# Nanobody contacts on a DUF1653 domain-containing protein

This site on a DUF1653 domain-containing protein mixes charged, polar and aromatic side chains across strands and loops. A binder must cover that surface while compensating for the water it strips from polar groups.

Target sequence: MREIKIGGKYKHYKGNLYEVIMVARDSDNPKRELVVYRGLYDSPEFGKNPVWVRSKEDFLAKVTEDGKTFFKFEEVMRKTE

Starting nanobody: QVQLVESGGGLVRTGGSLRLSCAASGSGASDINAKWYRQAPGLQREWIATILVGQPPRYASSVEGRFTGSRENEETVYLYLNNLEPEDTAVYYCEVSPIDSDESYWGQGTQVTVSS

Folding the sequences together gives this model.
């Protein structure tokens, strides 16, 4: 299972870029982890760098499109890594 | 659910121009990301443009410089087709996704026919 990198940048497969802020636990179900992340974009409806949340399982999930399987959120590699 | 209407196709002479429209409506139709594709008879669907919220448009090399994407508002995007050639004849499709959504919505397509 991939590790989520706090402060890491990810590209959603639909194209937008995001940065992970933190991972939290659901107080009603502490085994459920939630990824808190921000869009690296300005949204007319949701404002600058809107903050989103989804389960860790969903964030790390794969999608299948046109017979190809890939990550829903792909980490953006640093140029100098 | 998001409903999607593509329009603006038609018959045009070589060198002509058209404006295609992709309009989203319905529950959840907020700030949309849009991608334009086209499919000529007997060929595979070809990506031609991407219009992301808060980003400049991106284009396939086959149409760069001739086609221009723009955002009208949170629910509507355009694709301006300029200097059309017969090879641009195809059904043009718009795929939309609301911002931070895993869902995609497709229209029925709009026919563009370029005559000599």
């Amino acid at each position: 299972m991939r590790e989520i990198k706090i402060g890491g940048k990810y590209k959603h497969y639909k194209g937008n870029l995001y940065e992970v802020i933190m991972v939290a636990r659901d107080s009603d179900n502490p085994k459920r982890e939630l990824v808190v992340y921000r869009g690296l974009y300005d949204s007319p409806e949701f404002g600058k760098n809107p903050v989103w949340v989804r389960s860790k399982e969903d964030f790390l999930a794969k999608v299948t499109e046109d017979g190809k399987t890939f990550f829903k959120f792909e980490e953006v590699m640093r140029k100098t890594e | 659910q998001v409903q999607l209407v593509e329009s603006g196709g038609g018959l045009v002479r070589t060198g002509g121009s058209l404006r295609l429209s992709c309009a989203a409506s319905g529950s959840g139709a907020s700030d949309i990301n849009a991608k334009w594709y086209r499919q000529a008879p007997g060929l595979q669907r070809e990506w031609i443009a991407t219009i992301l919220v808060g980003q400049p448009p991106r284009y396939a090399s086959s149409v760069e410089g001739r086609f221009t994407g723009s955002r009208e508002n949170e629910e509507t995007v355009y694709l301006y087709l300029n200097n059309l050639e017969p090879e641009d004849t195809a059904v043009y499709y718009c795929e939309v996704s609301p911002i931070d959504s895993d869902e995609s919505y497709w229209g029925q397509g709009t026919q563009v026919t370029v005559s000599s």

All structures and binding outcomes here are computed, and none is measured. Numbering is sequential along each chain rather than by an antibody scheme. Substitutions are always in the binder, and each design is built from and compared with the working design, the best so far.

## CDR3 and CDR1

Ile99 to Val in CDR3 is predicted to bind more weakly and is not kept. Ile99 packs against target Asn16, Tyr41 and Phe46, while the variant cannot be placed confidently. Valine, one carbon shorter, probably fills this largely aromatic patch less well.

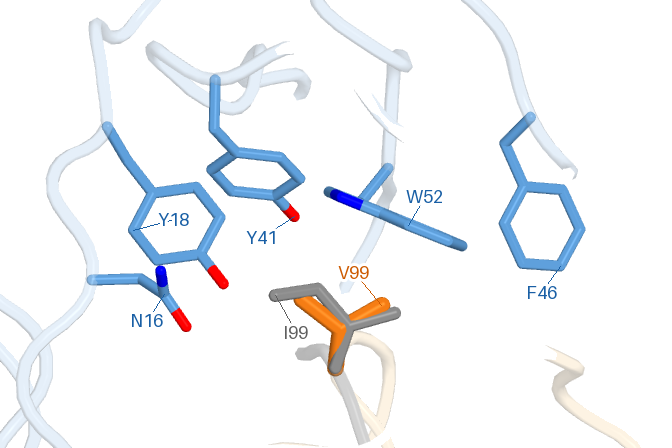
Ile99 to Val near target Asn16, Tyr41 and Phe46, with the old side chain gray, the new orange and target residues blue. Dashes in these pictures mark polar contacts in a single prediction; the text follows the consensus of the predictions, so the two can differ.

Glu95 to Asp with Asp100 to Gly, both in CDR3, outperforms in silico and becomes the working design. Asp95 keeps the salt bridge to target Lys14, and binder Ser97 gains a hydrogen bond to that lysine. Gly100 gives up hydrogen bonds to target Tyr18 and Tyr37, packing on Trp52 and a salt bridge to Arg54. Burying the aspartate may have cost more than these contacts repaid, but neither substitution is tested alone.

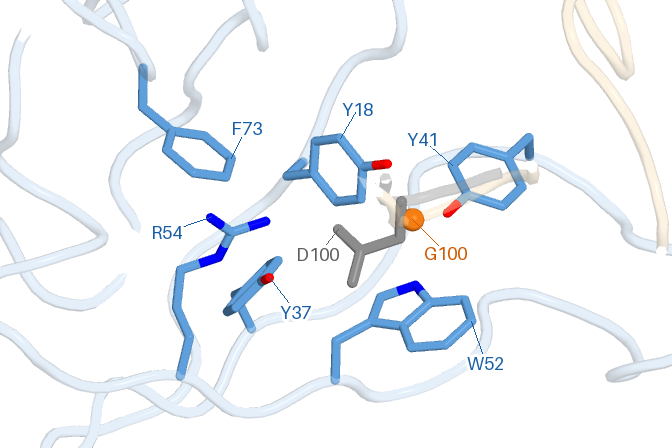
Asp100 to Gly near target Tyr18, Tyr37, Trp52 and Arg54.

Asp31 to Asn in CDR1 with Ser104 to Thr in CDR3 is expected to hurt severely and is dropped. Asp31 hydrogen-bonds to target Ser43 and the Glu45 backbone, and Ser104 to target Lys14. Both replacements could still form hydrogen bonds, and with no reliable pose the cause is unclear.

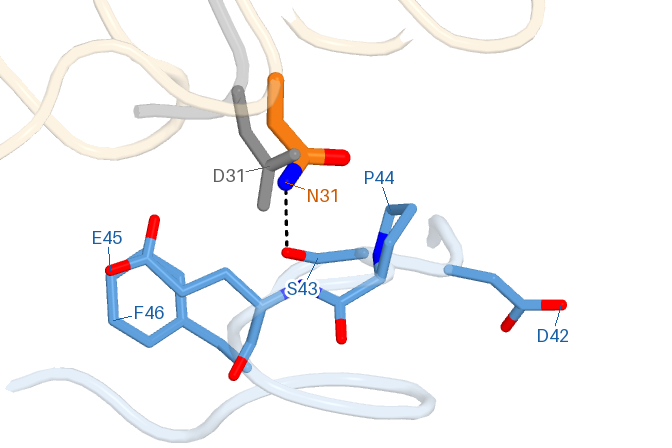
Asp31 to Asn beside target Ser43, Pro44 and Glu45.

Asn33 to Val with Lys35 to Arg, both in CDR1, is predicted to bind more tightly, and both are carried forward. Val33 trades a hydrogen bond to target Asn16 for packing on Lys14. Lys35 only grazed the target, whereas Arg35 packs on Lys14 despite their like charges and forms a salt bridge with Glu65. Binder Leu52, Val53 and Gln55 gain contacts with target Asn16, so the benefit may be distributed.

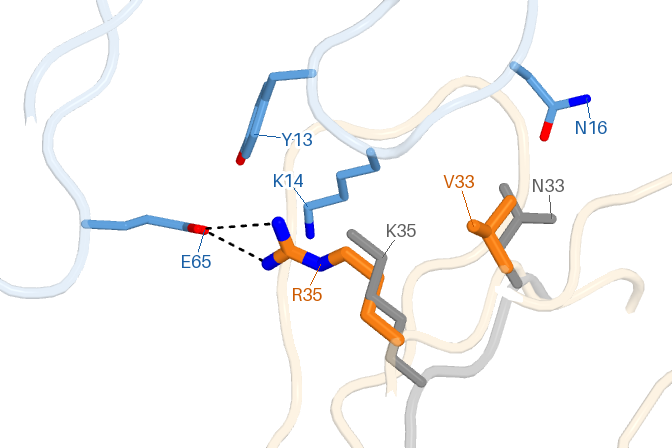
Lys35 to Arg and Asn33 to Val near target Lys14, Asn16 and Glu65.

Ser101 to Thr in CDR3 is predicted to be beneficial and joins the working design. Serine skims target His12 and Lys14, and threonine only His12, so contacts do not explain the gain. The branched side chain might steady the loop.

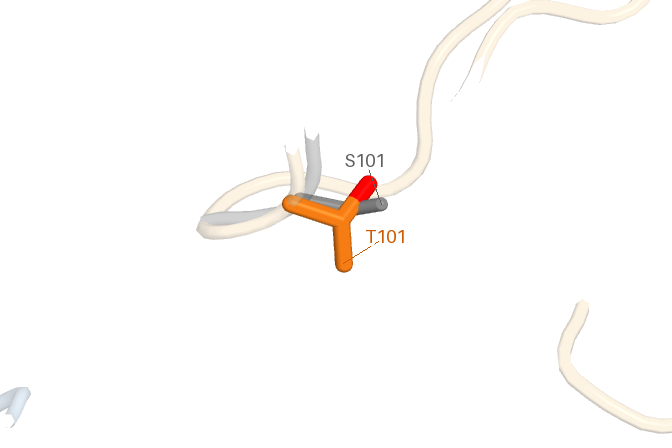
Ser101 to Thr, with no target residue close enough to draw.

## CDR2 and the neighboring loops

Leu52 to Asn in CDR2 underperforms in silico, so leucine stays. Leucine packs on target Gly15 and Asn16, but asparagine only on Asn16. The exposed backbone at that glycine may suit a nonpolar cover.

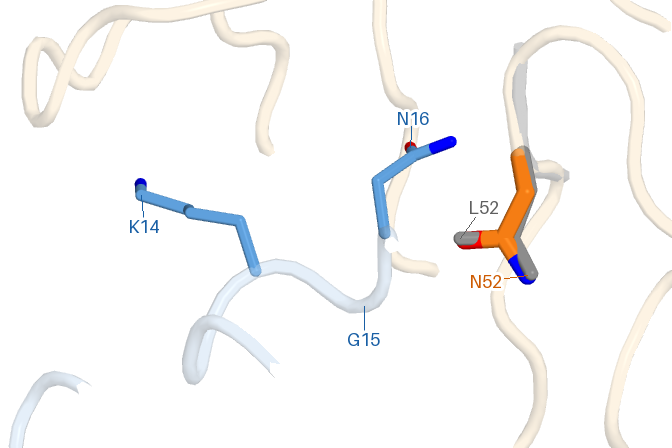
Leu52 to Asn near target Gly15 and Asn16.

Thr101 to Pro with Ser104 to Ile is predicted to be strongly deleterious and is discarded. No dependable pose emerges. Proline could distort CDR3, and isoleucine lacks the hydroxyl that bonds to target Lys14; either might be responsible.

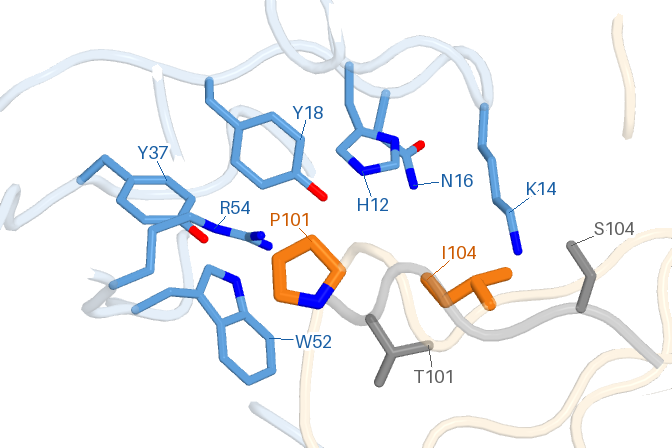
Thr101 to Pro and Ser104 to Ile near target His12 and Lys14.

Arg35 to Met with Gly100 to Phe is predicted to bind far more weakly and is set aside. The binder's placement becomes uncertain. Methionine cannot form the salt bridge to target Glu65, and phenylalanine may crowd target Tyr18, Tyr41 and Trp52, which glycine only brushes.

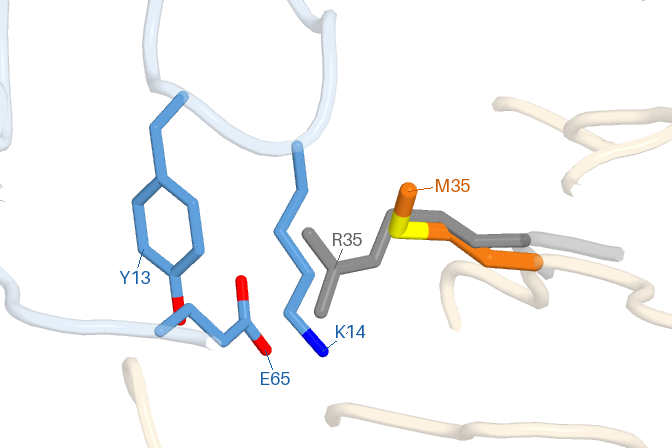
Arg35 to Met near target Tyr13, Lys14 and Glu65.

Asp31 to Thr is predicted to be neutral, and the working design keeps aspartate. Thr31 hydrogen-bonds to target Glu45 in place of aspartate's contacts with Ser43, Pro44 and the Glu45 backbone, while binder Val53 gains packing on target Tyr41. A negative charge therefore appears dispensable here.

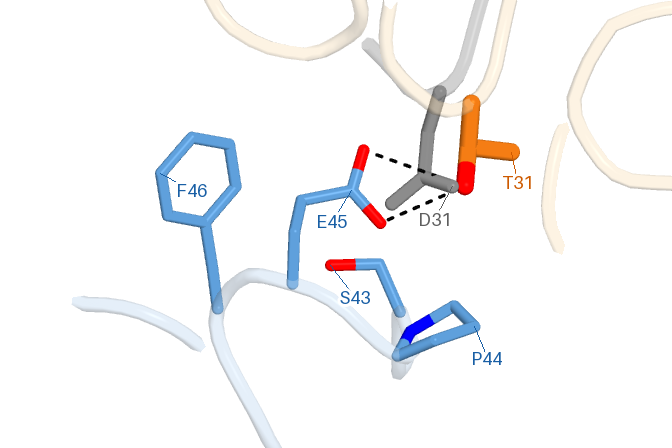
Asp31 to Thr beside target Ser43, Pro44 and Glu45.

Gln55 to Leu in CDR2 with Glu103 to Leu in CDR3 underperforms markedly in silico and is not adopted. Position 55 loses its hydrogen bond to target Asn16 and its packing on Leu17, and position 103 its backbone bond to Lys14. Bonds from binder Arg58 to target Gly15 and binder Asp102 to target Tyr13 also disappear, suggesting that both loops loosen.

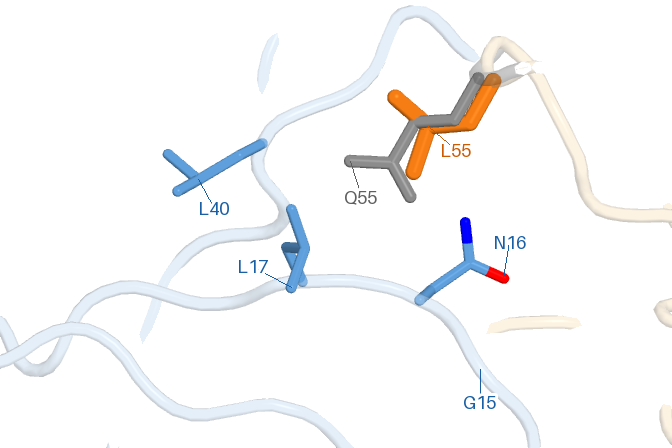
Gln55 to Leu near target Asn16, Leu17 and Leu40.

Arg58 to Tyr in CDR2 is expected to hurt greatly, so arginine remains. Although close to the like-charged target Lys11, Arg58 hydrogen-bonds to the Gly15 backbone. The variant has no trustworthy pose, perhaps because a rigid ring cannot reproduce that bond.

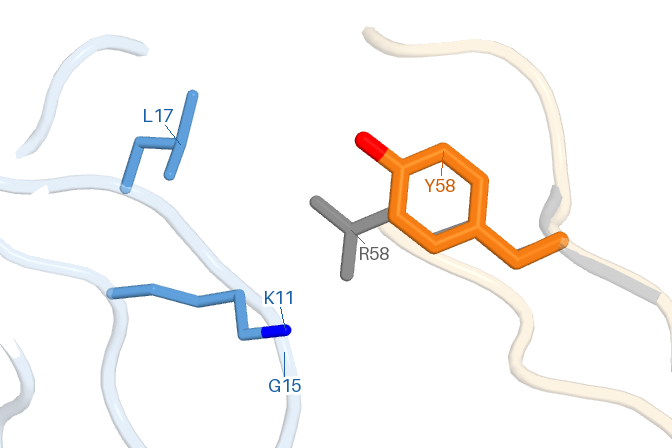
Arg58 to Tyr, overlaid on the earlier pose near target Lys11 and Gly15.

Asp31 to Ser with Leu52 to Glu is predicted to bind much more weakly and is dropped. The complex is not modelled with confidence. Serine may fall short of target Ser43 and Glu45, while glutamate puts a charge where leucine covers target Gly15 and Asn16. Their effects cannot be separated.

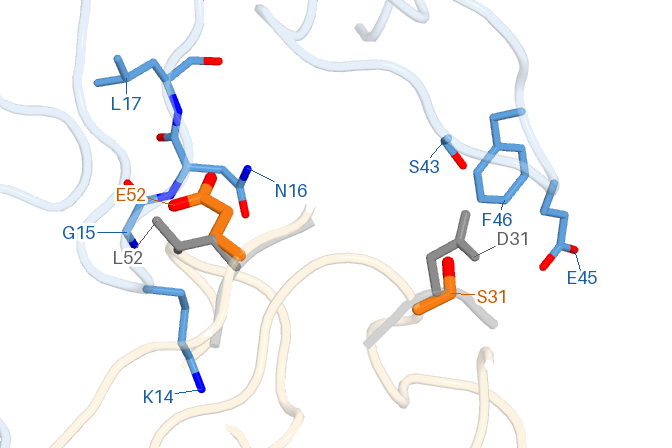
Leu52 to Glu and Asp31 to Ser, overlaid on the earlier pose near target Gly15, Asn16 and Glu45.

## Around target Lys14 and Asn16

Arg35 to Lys with Gly100 to Leu is predicted to be highly deleterious and is not retained. Lys35 packs on target Lys14 but misses the Glu65 salt bridge. Leu100 gains packing on target Phe46 and Trp52, yet binder Asp31, Glu74 and Ile99 lose contacts with target Glu45, Pro44 and Asn16, respectively. The added bulk may displace the binder, though the missing salt bridge could matter as much.

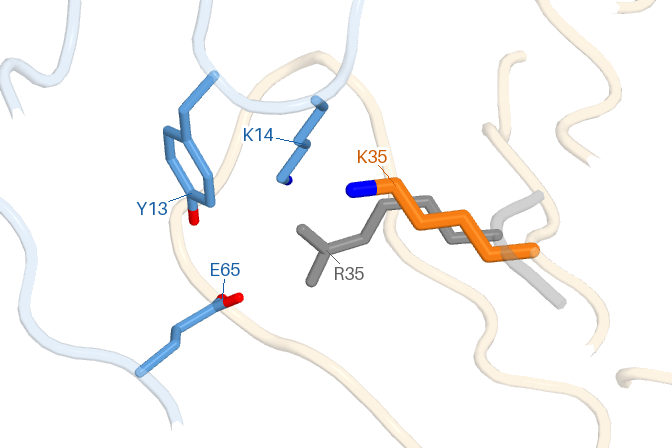
Arg35 to Lys near target Lys14 and Glu65.

Ser30 to Asn in CDR1 with Ser97 to Arg in CDR3 underperforms badly in silico, leaving the working design unchanged. Ser30 scarcely meets target Glu45 and Phe46, whereas Ser97 packs on and hydrogen-bonds to Lys14. A large cation beside that lysine is a plausible culprit, but the pose is too uncertain to tell.

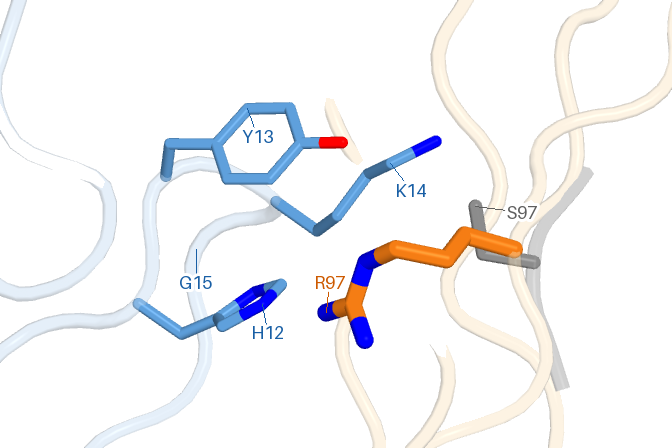
Ser97 to Arg, overlaid on the earlier pose near target Tyr13 and Lys14.

Gln55 to Tyr is predicted to bind far more weakly, and glutamine is kept. Tyrosine makes no consistent contact in place of those with target Asn16 and Leu17. Binder Leu52 also loses target Asn16, and binder Arg58 loses Gly15, suggesting that the glutamine amide helps seat CDR2.

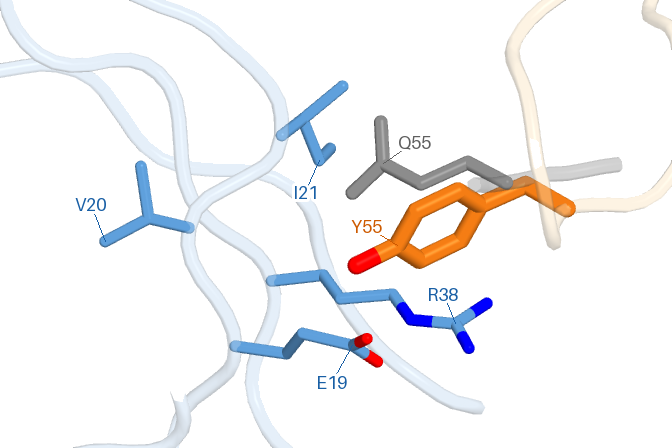
Gln55 to Tyr near target Glu19, Val20, Ile21 and Arg38, with the earlier binder overlaid on the new pose.

Asp102 to Ser with Ser104 to His is expected to hurt substantially and is discarded. Asp102 forms salt bridges with target Arg54 and Lys72 and hydrogen bonds with His12 and Tyr13. Serine cannot supply that charge, and histidine may fit poorly against target Lys14. No reliable pose distinguishes these possibilities.

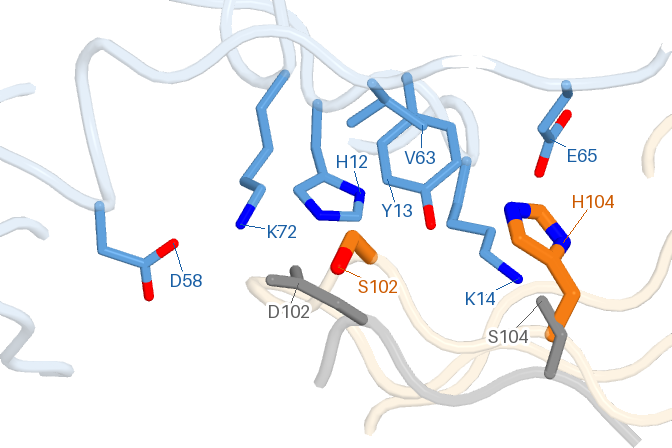
Asp102 to Ser and Ser104 to His, overlaid on the earlier pose near target His12, Lys14 and Lys72.

Leu52 to Lys is predicted to be strongly deleterious and is not carried forward. The variant cannot be positioned with confidence. As with asparagine, a polar group seems a poor replacement for leucine over target Gly15 and Asn16, and nearby target Lys14 may add repulsion.

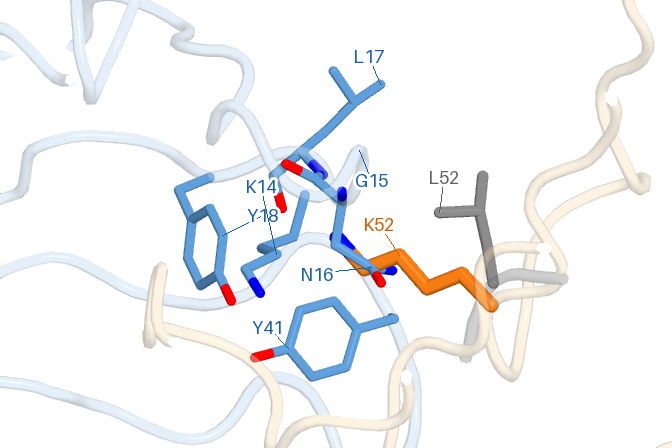
Leu52 to Lys, overlaid on the earlier pose near target Lys14, Gly15 and Asn16.

Val33 to Asn with Gln55 to Met greatly underperforms in silico, and neither is kept. The pose is unresolved. Asparagine may forfeit valine's packing on target Lys14, and methionine has no amide to offer target Asn16.

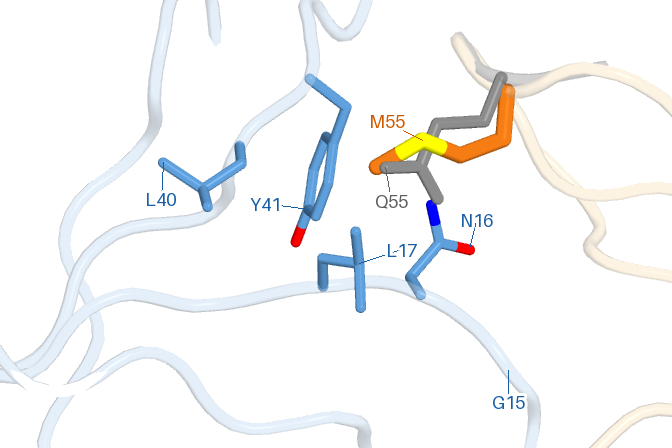
Gln55 to Met, overlaid on the earlier pose near target Asn16 and Leu17.

Asp31 to Leu with Leu52 to Tyr is predicted to bind much more weakly and is dropped, again without a dependable pose. Leucine's side chain cannot hydrogen-bond to target Ser43 or Glu45, and tyrosine may be too bulky over Gly15.

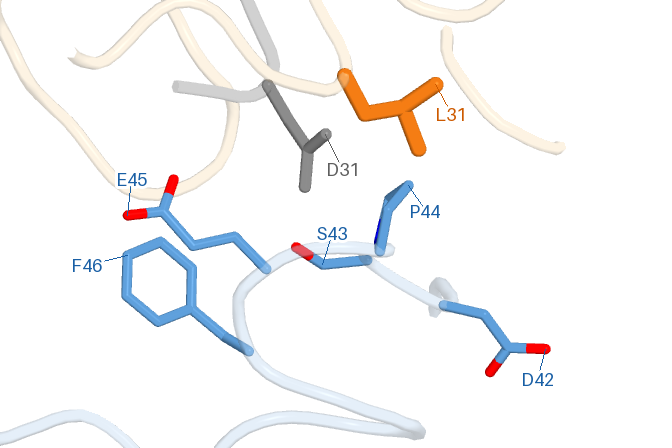
Asp31 to Leu beside target Ser43, Pro44 and Glu45.

## The interface as a whole

The best design combines Asn33 to Val, Lys35 to Arg, Glu95 to Asp, Asp100 to Gly and Ser101 to Thr. It is predicted to bind far more tightly than the start, with moderate confidence in the modelled interface.

Final nanobody: QVQLVESGGGLVRTGGSLRLSCAASGSGASDIVARWYRQAPGLQREWIATILVGQPPRYASSVEGRFTGSRENEETVYLYLNNLEPEDTAVYYCDVSPIGTDESYWGQGTQVTVSS

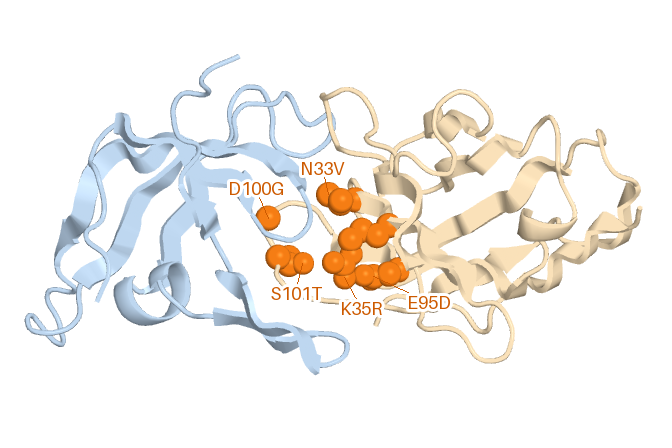
The final complex, with the target pale blue, the binder pale orange and side chains that differ from the start as orange spheres.

The predictions favor a binder that surrounds target Lys14, packing against it with Val33 and Arg35 and meeting its charge with Asp95 and the small hydroxyl residues Ser97 and Ser104. Binder Arg35 also pairs with target Glu65, and binder Asp102 with target Arg54 and Lys72. Support for these positions, and for glycine at 100, comes from paired substitutions.

Single substitutions give firmer guidance. They favor nonpolar Leu52 over target Gly15 and Asn16, the Gln55 amide at target Asn16, Arg58 reaching the target Gly15 backbone, and Ile99 against target Tyr41 and Phe46. Threonine is preferred to serine at 101, and position 31 accepts aspartate or threonine. The predictions disfavor polar or charged residues at 52, tyrosine at 55 or 58, a shorter side chain at 99 and, less certainly, bulk at 97, 100 or 104.